Client: The target is a PE family protein from Prauserella: MDLETAEGLVAKADWIVDQLEEQATIARELTSTQPPAEDPGSVHFNNVAVRMFELGADNVKAQWEHARAIAEKLRKALNVYKESDEQAGTDVKNAGGGDGGGLYN

The starting antibody Fv, numbered sequentially along each chain, is: VH: EVQLVESGGGLVQPGGSLRLSCAASGFTLSLYYMHWVRQAPGKGLEWVASIYLPTGSTYYADSVKGRFTISADTSKNTAYLQMNSLRAEDTAVYYCARDSLSDISIYDALAYWGQGTLVTVSS VL: DIQMTQSPSSLSASVGDRVTITCRASQSISDYLAWYQQKPGKAPKLLIYSASSLQSGVPSRFSGSRSGTDFTLTISSLQPEDFATYYCQQNFFRPFTFGQGTKVEIK

Predicted starting complex, target first:
Amino acid sequence: MDLETAEGLVAKADWIVDQLEEQATIARELTSTQPPAEDPGSVHFNNVAVRMFELGADNVKAQWEHARAIAEKLRKALNVYKESDEQAGTDVKNAGGGDGGGLYN
Amino acid sequence: EVQLVESGGGLVQPGGSLRLSCAASGFTLSLYYMHWVRQAPGKGLEWVASIYLPTGSTYYADSVKGRFTISADTSKNTAYLQMNSLRAEDTAVYYCARDSLSDISIYDALAYWGQGTLVTVSS
Amino acid sequence: DIQMTQSPSSLSASVGDRVTITCRASQSISDYLAWYQQKPGKAPKLLIYSASSLQSGVPSRFSGSRSGTDFTLTISSLQPEDFATYYCQQNFFRPFTFGQGTKVEIK
């Protein structure tokens, strides 16, 4: 896997983290729904719905944790790779100096 | 060793502005969430703002939304909280904090804290 | 917003006592609850994450548990260094809210 492809995967993983943050907010808001009426049927439906939304919120949060863990592991691996590449590039660039910039600042 | 050092607190009049800094050492800031948490004198803790540094996405408590801006300068390994339109109820010690690494399930739990910087908003 | 209600607000205890602090969430937060210790003039210190997992370097006399939306921090045998204020925090969804705190004082 080359550096450009690895950087692309990290960016996708981070984008997924952001998307799951937004979905987690929506999912958590749904867990506070109230029955449309006070009759036993409406209360029972709402209780079932809240349990389903709670499971959904847990699932979204778990996916967020996994996406973040993947992104952090990929960044760690990429930083190790980039340090090796920067070592070679630093040997070439000693006269120039400068911040290379990038995803890993 | 992971360290976070806040600075920039002080006395300011209502309606004024102040910028807090959080200098990070022992880790690369751009890889993590960073948070600001405040504590009014004699009171409990209140989350204020977060930033996900890899994407720059920001999140704010309703009490500060539109008035405060969290940001970072990755070249200085420093996070910031720009506080505008300050009110008396913004008086607090402001902490910056980082969540734990993700090698275990410690997300949004705040494992690393700075020492805090006091902001006093008073006439 | 999820409200976190801590009890008691304060307690007095002697060294060696078993201490229990309770935190109740206003809605389901699964296991996304942390406990912090704070001493005067210092930043909070993480003790427990994920309701019951002990943070690295924290003594084993601290433990956490969950029953539904009720969460408990237990100190099995109180030590002199444990006199502090304790906070719970939910980190399930934003805003990540804290309990109002429980001050543990020398009897």
């Amino acid at each position: 896997m080359d550096l450009e492809t690895a950087e692309g995967l990290v960016a996708k993983a981070d984008w997924i983290v952001d998307q799951l943050e937004e979905q987690a907010t929506i999912a958590r808001e749904l867990t506070s729904t109230q029955p449309p009426a006070e009759d036993p049927g409406s209360v029972h439906f709402n209780n079932v719905a809240v349990r389903m939304f709670e499971l959904g919120a847990d699932n979204v949060k778990a996916q967020w944790e996994h996406a973040r863990a993947i992104a952090e592991k990929l960044r760690k691996a990429l930083n190790v790779y980039k340090e090796s590449d920067e070592q070679a590039g630093t040997d070439v660039k000693n006269a120039g100096g400068g911040d290379g910039g990038g995803l890993y600042n | 060793e992971v360290q976070l050092v806040e600075s920039g607190g002080g006395l300011v009049q209502p309606g004024g502005s102040l910028r807090l800094s959080c200098a990070a050492s022992g880790f690369t800031l751009s890889l993590y969430y960073m948070h600001w948490v405040r504590q009014a004198p004699g009171k409990g803790l209140e989350w204020v703002a977060s930033i996900y540094l890899p994407t720059g996405s920001t999140y704010y408590a309703d009490s500060v939304k539109g008035r405060f801006t969290i940001s970072a300068d990755t070249s200085k390994n420093t996070a910031y909280l720009q506080m505008n339109s300050l009110r008396a109820e913004d008086t607090a010690v402001y902490y910056c904090a980082r969540d734990s690494l993700s090698d275990i399930s410690i997300y949004d739990a705040l494992a690393y804290w700075g020492q805090g910087t006091l902001v006093t908003v008073s006439s | 917003d999820i409200q976190m209600t801590q009890s008691p607000s304060s307690l007095s205890a002697s060294v060696g006592d078993r201490v229990t602090i309770t935190c109740r969430a206003s809605q389901s937060i699964s296991d996304y609850l942390a406990w912090y210790q704070q001493k005067p003039g210092k930043a909070p210190k993480l003790l427990i994450y994920s309701a019951s997992s002990l943070q690295s370097g924290v003594p084993s006399r601290f433990s956490g548990s969950r029953s539904g939306t009720d969460f408990t921090l237990t100190i099995s045998s109180l030590q002199p260094e444990d006199f502090a204020t304790y906070y719970c925090q939910q980190n399930f969804f934003r805003p990540f809210t804290f309990g109002q705190g429980t001050k543990v004082e020398i009897k």

Consultant: All the structures and outcomes we discuss are computed, not measured.

Client: The first step pairs heavy Ser57His with heavy Ser102Asp. What happens?

Consultant: The pair is predicted to be neutral, so the starting design remains the baseline. His57 rests against target Asp18, where serine makes a hydrogen bond. Ser102 only grazes target Glu72, and aspartate finds no lasting partner.

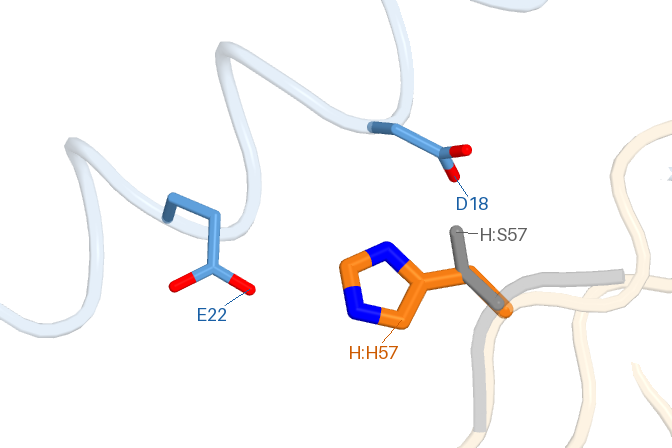
Heavy Ser57His near target Asp18 and Glu22, with the old side chain gray, the new one orange and target residues blue. In every panel, a dashed line is a polar contact in that particular model; the text counts only contacts that most of the models share.

Client: What about light Arg94Lys?

Consultant: Computed binding goes up, and this becomes the baseline. Both residues form a salt bridge with target Glu21, but Lys94 adds a backbone hydrogen bond to target Arg28. The slimmer side chain may let the loop settle better while keeping its charge.

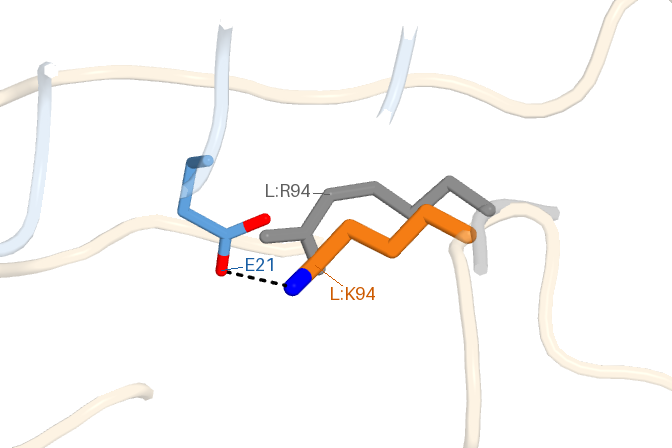
Light Arg94Lys beside target Glu21.

Client: And light Lys94Tyr?

Consultant: That is a large predicted loss, so lysine stays. The complex is too uncertain to read new contacts from, but tyrosine has no positive charge to sustain the salt bridge with target Glu21.

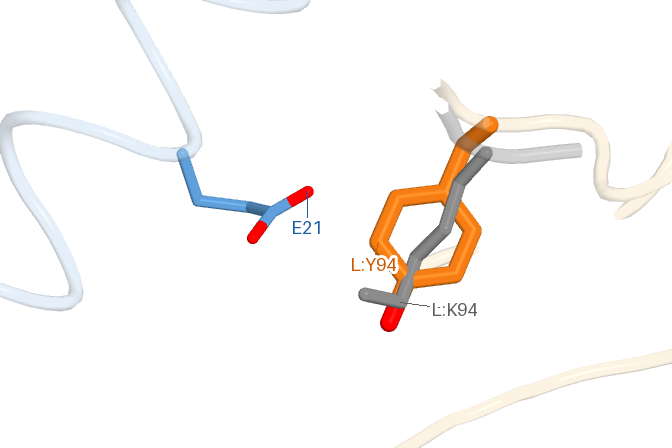
Light Lys94Tyr with target Glu21.

Client: How does heavy Leu29Ser fare?

Consultant: Computed binding hardly moves, and we keep leucine. It has no persistent contact with the target, and serine merely brushes target Arg75, so little is at stake at the interface.

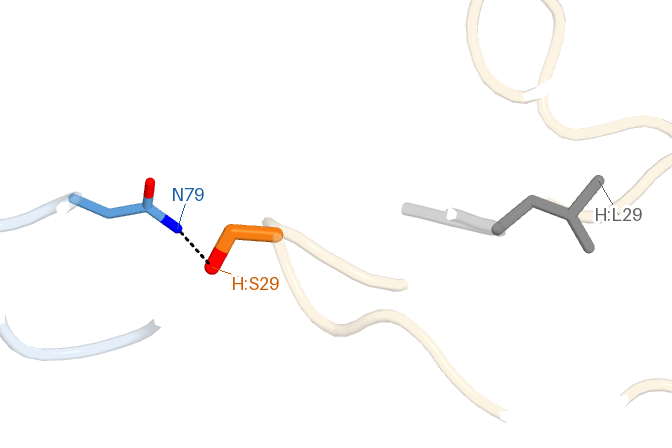
Heavy Leu29Ser near target Asn79, with the old binder overlaid on the new pose.

Client: What does light Pro95Asp do?

Consultant: It is predicted to diminish binding sharply and is dropped. Proline skims target Arg28, whereas aspartate forms a salt bridge with it, and new polar contacts reach target Glu54 and Asp58. However, light Tyr32 loses target Glu65, and heavy Tyr52 stops packing on target Asp14. Proline probably holds this loop in a shape worth more than the added bonds.

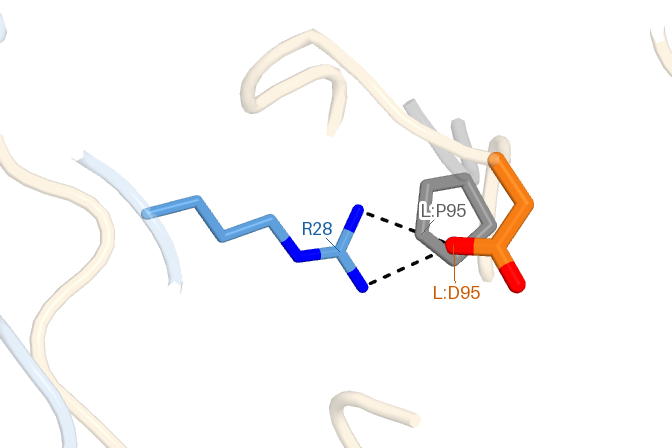
Light Pro95Asp next to target Arg28.

Client: Next is light Ser28Tyr.

Consultant: This design is predicted to bind more tightly and becomes the baseline. Serine lies against target Glu54; tyrosine also reaches target Asp58, packing against it and forming a hydrogen bond. Light Phe92 gives up Asp58, but light Ser30 now bonds to it, and light Gln27 to the backbone of target Arg28. A long ring tipped with a hydroxyl seems to suit this acidic patch.

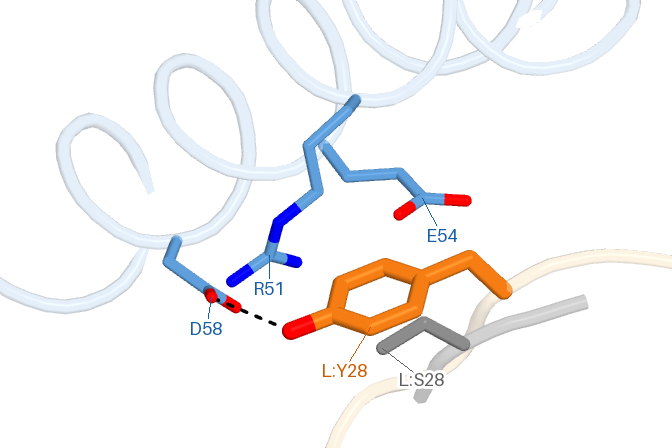
Light Ser28Tyr among target Arg51, Glu54 and Asp58.

Client: Suppose we combine heavy Leu101Ser with light Tyr28Ser?

Consultant: Computed binding goes down, and neither is kept. Ser101 lacks leucine's packing against target Glu72. The light-chain reversal gives up tyrosine's hold on target Asp58, along with the new bonds from light Gln27 and Ser30. That reversal could explain the loss, leaving Leu101's share unclear.

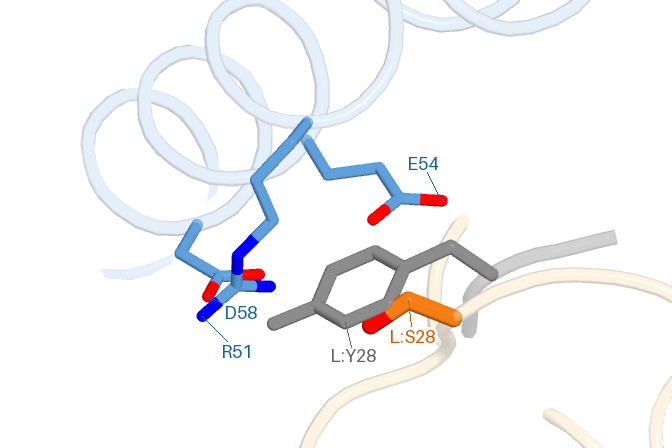
Light Tyr28Ser with target Arg51, Glu54 and Asp58.

Client: How about heavy Thr55Lys with light Phe92Trp?

Consultant: Together they are predicted to be strongly deleterious, so the baseline stands. Lys55 touches target Asp14 and Trp15 but loses threonine's hydrogen bond to target Asp18, and forms no salt bridge despite the nearby acids. Trp92 keeps phenylalanine's contacts with target Ala57 and Lys61 and adds Asp58, while light Gln27 loses its bond to target Arg28. Either mutation could be responsible.

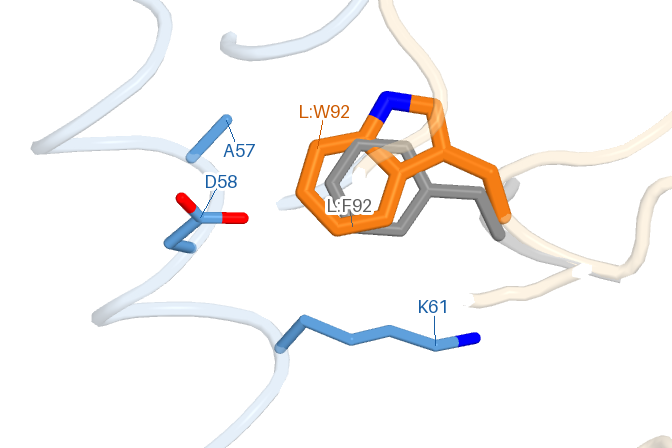
Light Phe92Trp against target Ala57, Asp58 and Lys61.

Client: And heavy Leu31Pro with heavy Ser102Gly?

Consultant: The pair is predicted to boost binding, and both enter the baseline. Pro31 keeps leucine's packing on target Arg75, adds target Glu72 and makes a backbone hydrogen bond to target Arg68. Gly102 gives up serine's faint touch on Glu72. Heavy Tyr52 now meets Arg68 and heavy Tyr107 bonds to the backbone of target Glu65, though heavy Asp108 eases off target Trp64. Proline's rigidity, glycine's flexibility or both may seat the loops better.

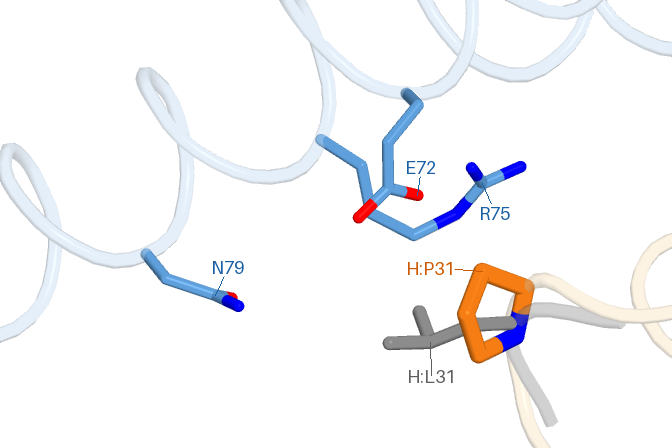
Heavy Leu31Pro near target Glu72, Arg75 and Asn79.

Client: What comes of heavy Pro54His?

Consultant: A predicted loss, so proline stays. Both residues lie against target Asp14 and Arg75, but with histidine, heavy Tyr52 and Tyr107 leave target Arg68, and Tyr107 loses its bond to target Glu65. The larger ring or looser backbone may shift the neighbouring loops.

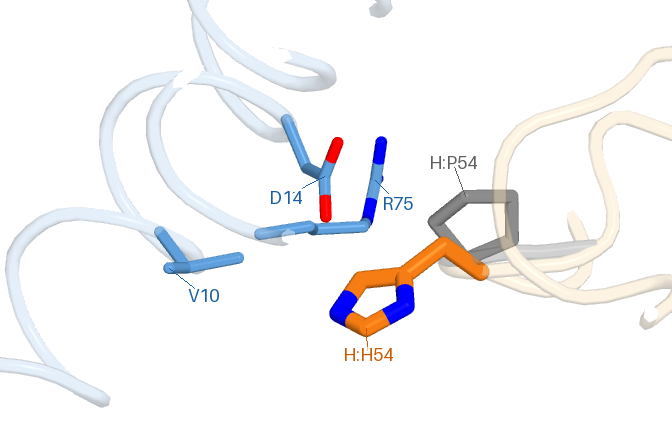
Heavy Pro54His with target Val10, Asp14 and Arg75.

Client: Take heavy Ile106His together with heavy Asp108Trp.

Consultant: That variant is predicted to bind more weakly and is set aside. The old residues make only glancing contacts. Both new ones hydrogen-bond to target Glu65, and Trp108 spreads over target Lys61, Trp64 and Arg68. Meanwhile, heavy Tyr33 stops packing on Trp64, and heavy Pro31 and Tyr52 lose Arg68. The new contacts seem to displace more useful ones.

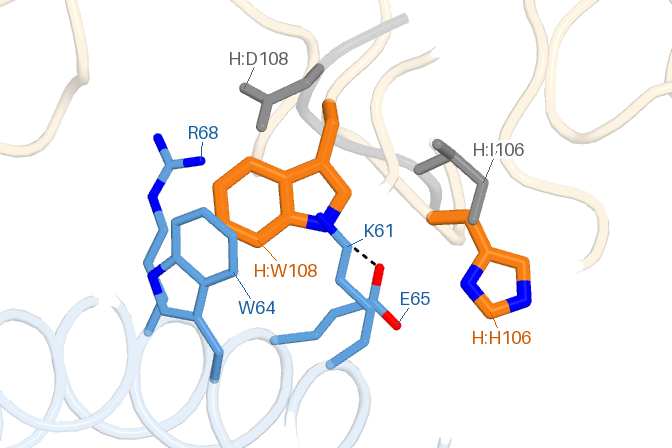
Heavy Asp108Trp and Ile106His facing target Lys61, Trp64, Glu65 and Arg68.

Client: What about heavy Tyr52Arg plus light Tyr28Pro?

Consultant: The pair is predicted to diminish binding, so both tyrosines remain. Tyr52 bonds to target Asp14 and packs against target Val17 and Arg68. Arginine makes salt bridges with target Asp14 and Asp18, but brings its charge close to target Arg68 and Arg75. Pro28 keeps target Glu54 and loses Asp58. Repulsion may contribute, though the two effects cannot be separated.

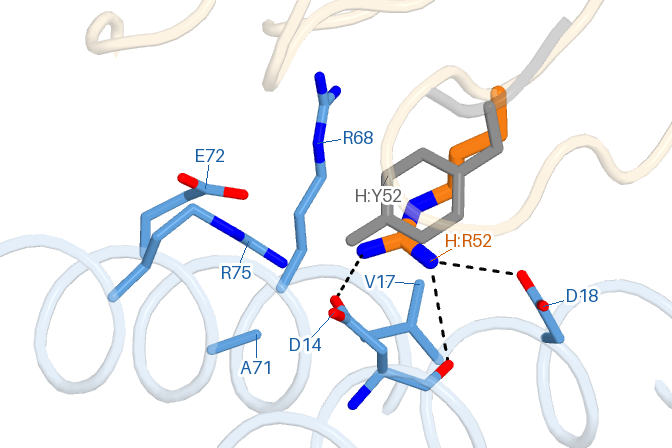
Heavy Tyr52Arg amid target Asp14, Val17, Asp18, Arg68 and Arg75.

Client: And heavy Asp99Pro?

Consultant: Computed binding falls, and we keep aspartate. Its salt bridge with target Arg68 disappears, proline makes no stable contact, and heavy Pro31 and Leu101 lose that arginine too. Asp99 may hold Arg68 in place for its neighbours.

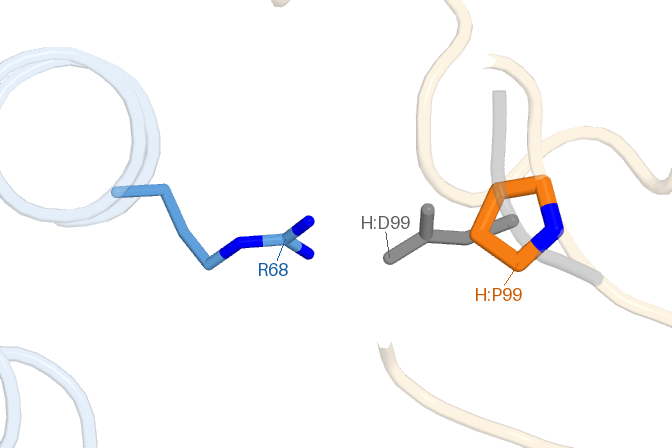
Heavy Asp99Pro beside target Arg68.

Client: Where does light Lys94Ala leave us?

Consultant: With a large predicted loss and the same baseline. Alanine keeps the backbone bond to target Arg28 but cannot make the salt bridge with target Glu21, and heavy-chain contacts with target Glu65 and Arg68 slip too. Alongside the tyrosine result, this suggests the positive charge is what matters most here.

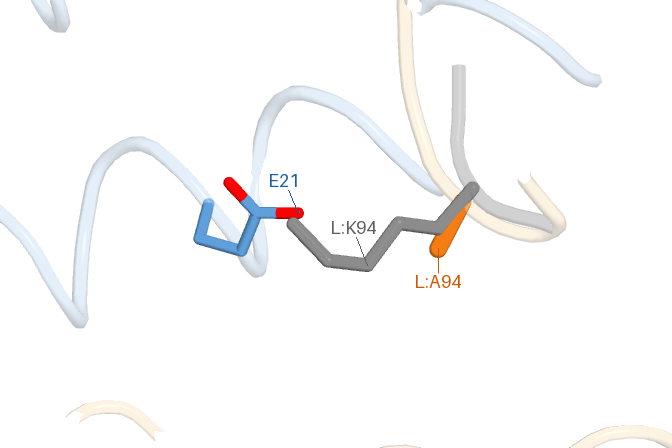
Light Lys94Ala opposite target Glu21.

Client: Does light Phe93Tyr change anything?

Consultant: It is predicted to be neutral, and phenylalanine stays. Either ring lies on target Ala24, Ala27 and Arg28. Tyrosine loses target Ala57, and its hydroxyl gains no hydrogen bond, so the ring appears to do the work.

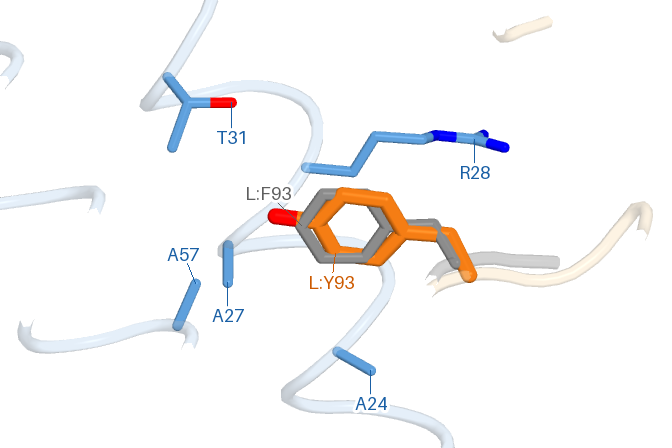
Light Phe93Tyr against target Ala24, Ala27, Arg28, Thr31 and Ala57.

Client: What about heavy Ser57Ala?

Consultant: Computed binding is about level, so the baseline is unchanged. Alanine trades the hydrogen bond to target Asp18 for a slight touch, and heavy Tyr107 loses its bond to target Glu65. As the histidine variant also suggests, serine's bond seems dispensable.

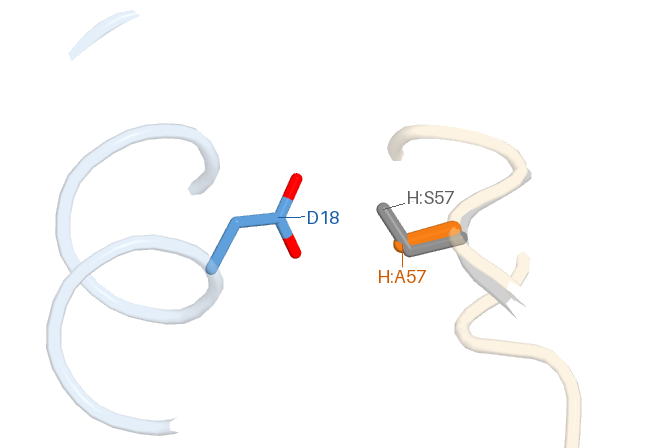
Heavy Ser57Ala next to target Asp18.

Client: And light Tyr28Ala?

Consultant: It is predicted to be deleterious, so tyrosine is retained. Alanine still meets target Glu54 but falls short of Asp58, and heavy Tyr107 loses contacts with target Glu65 and Arg68. Serine and proline also miss Asp58, which supports the idea that tyrosine's reach matters.

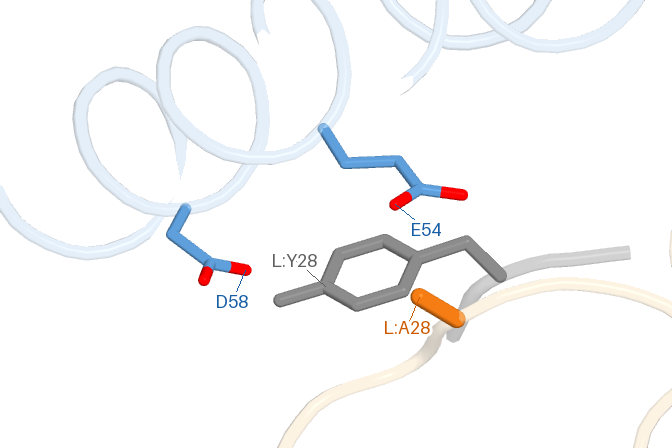
Light Tyr28Ala near target Glu54 and Asp58.

Client: How do heavy Pro31Val and heavy Tyr107Asp do together?

Consultant: They give a predicted loss and are not adopted. Val31 keeps target Arg75 but lacks proline's contacts with target Arg68 and Glu72. Tyr107 covers target Trp64, Glu65 and Arg68, whereas aspartate only grazes Glu65, a like charge. Heavy Asp108 gains a salt bridge with Arg68, apparently too little to compensate. Either mutation, or both, may carry the cost.

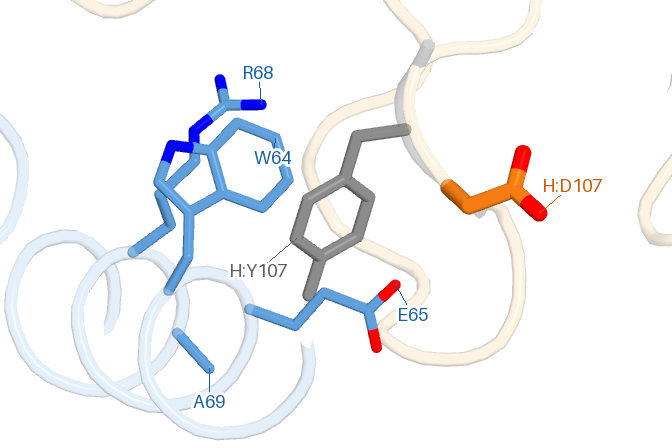
Heavy Tyr107Asp with target Trp64, Glu65, Arg68 and Ala69.

Client: Which design is best overall?

Consultant: The one carrying heavy Leu31Pro and Ser102Gly with light Ser28Tyr and Arg94Lys. It is predicted to bind much more tightly than the start, with a confidently modelled interface. Its sequence is: VH: EVQLVESGGGLVQPGGSLRLSCAASGFTLSPYYMHWVRQAPGKGLEWVASIYLPTGSTYYADSVKGRFTISADTSKNTAYLQMNSLRAEDTAVYYCARDSLGDISIYDALAYWGQGTLVTVSS VL: DIQMTQSPSSLSASVGDRVTITCRASQYISDYLAWYQQKPGKAPKLLIYSASSLQSGVPSRFSGSRSGTDFTLTISSLQPEDFATYYCQQNFFKPFTFGQGTKVEIK

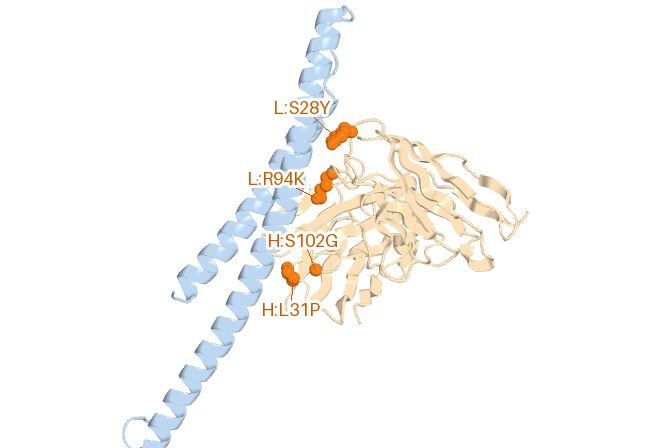
The whole final complex, with the target pale blue, the binder pale orange and side chains that differ from the start as orange spheres.

Client: So what does this target want from a binder?

Consultant: The predictions favor a positive charge at light 94 facing target Glu21, with lysine ahead of arginine, and tyrosine at light 28 to span target Glu54 and Asp58. Around target Arg68 they favor an acid at heavy 99 and the pairing of heavy Pro31 with Gly102.

Aromatic rings cover much of the remaining helical surface: heavy Tyr33, Tyr52 and Tyr107, and light Tyr32, Phe92 and Phe93, though their individual worth is less certain. Heavy 29 and 57 look tolerant, and light 93 accepts tyrosine.

Avoid removing the charge at light 94, shortening light 28, or replacing light Pro95 or heavy Pro54. Be wary of extra bulk or charge that crowds target Trp64 and Arg68. In these predictions, even a new salt bridge can accompany a loss when established contacts give way.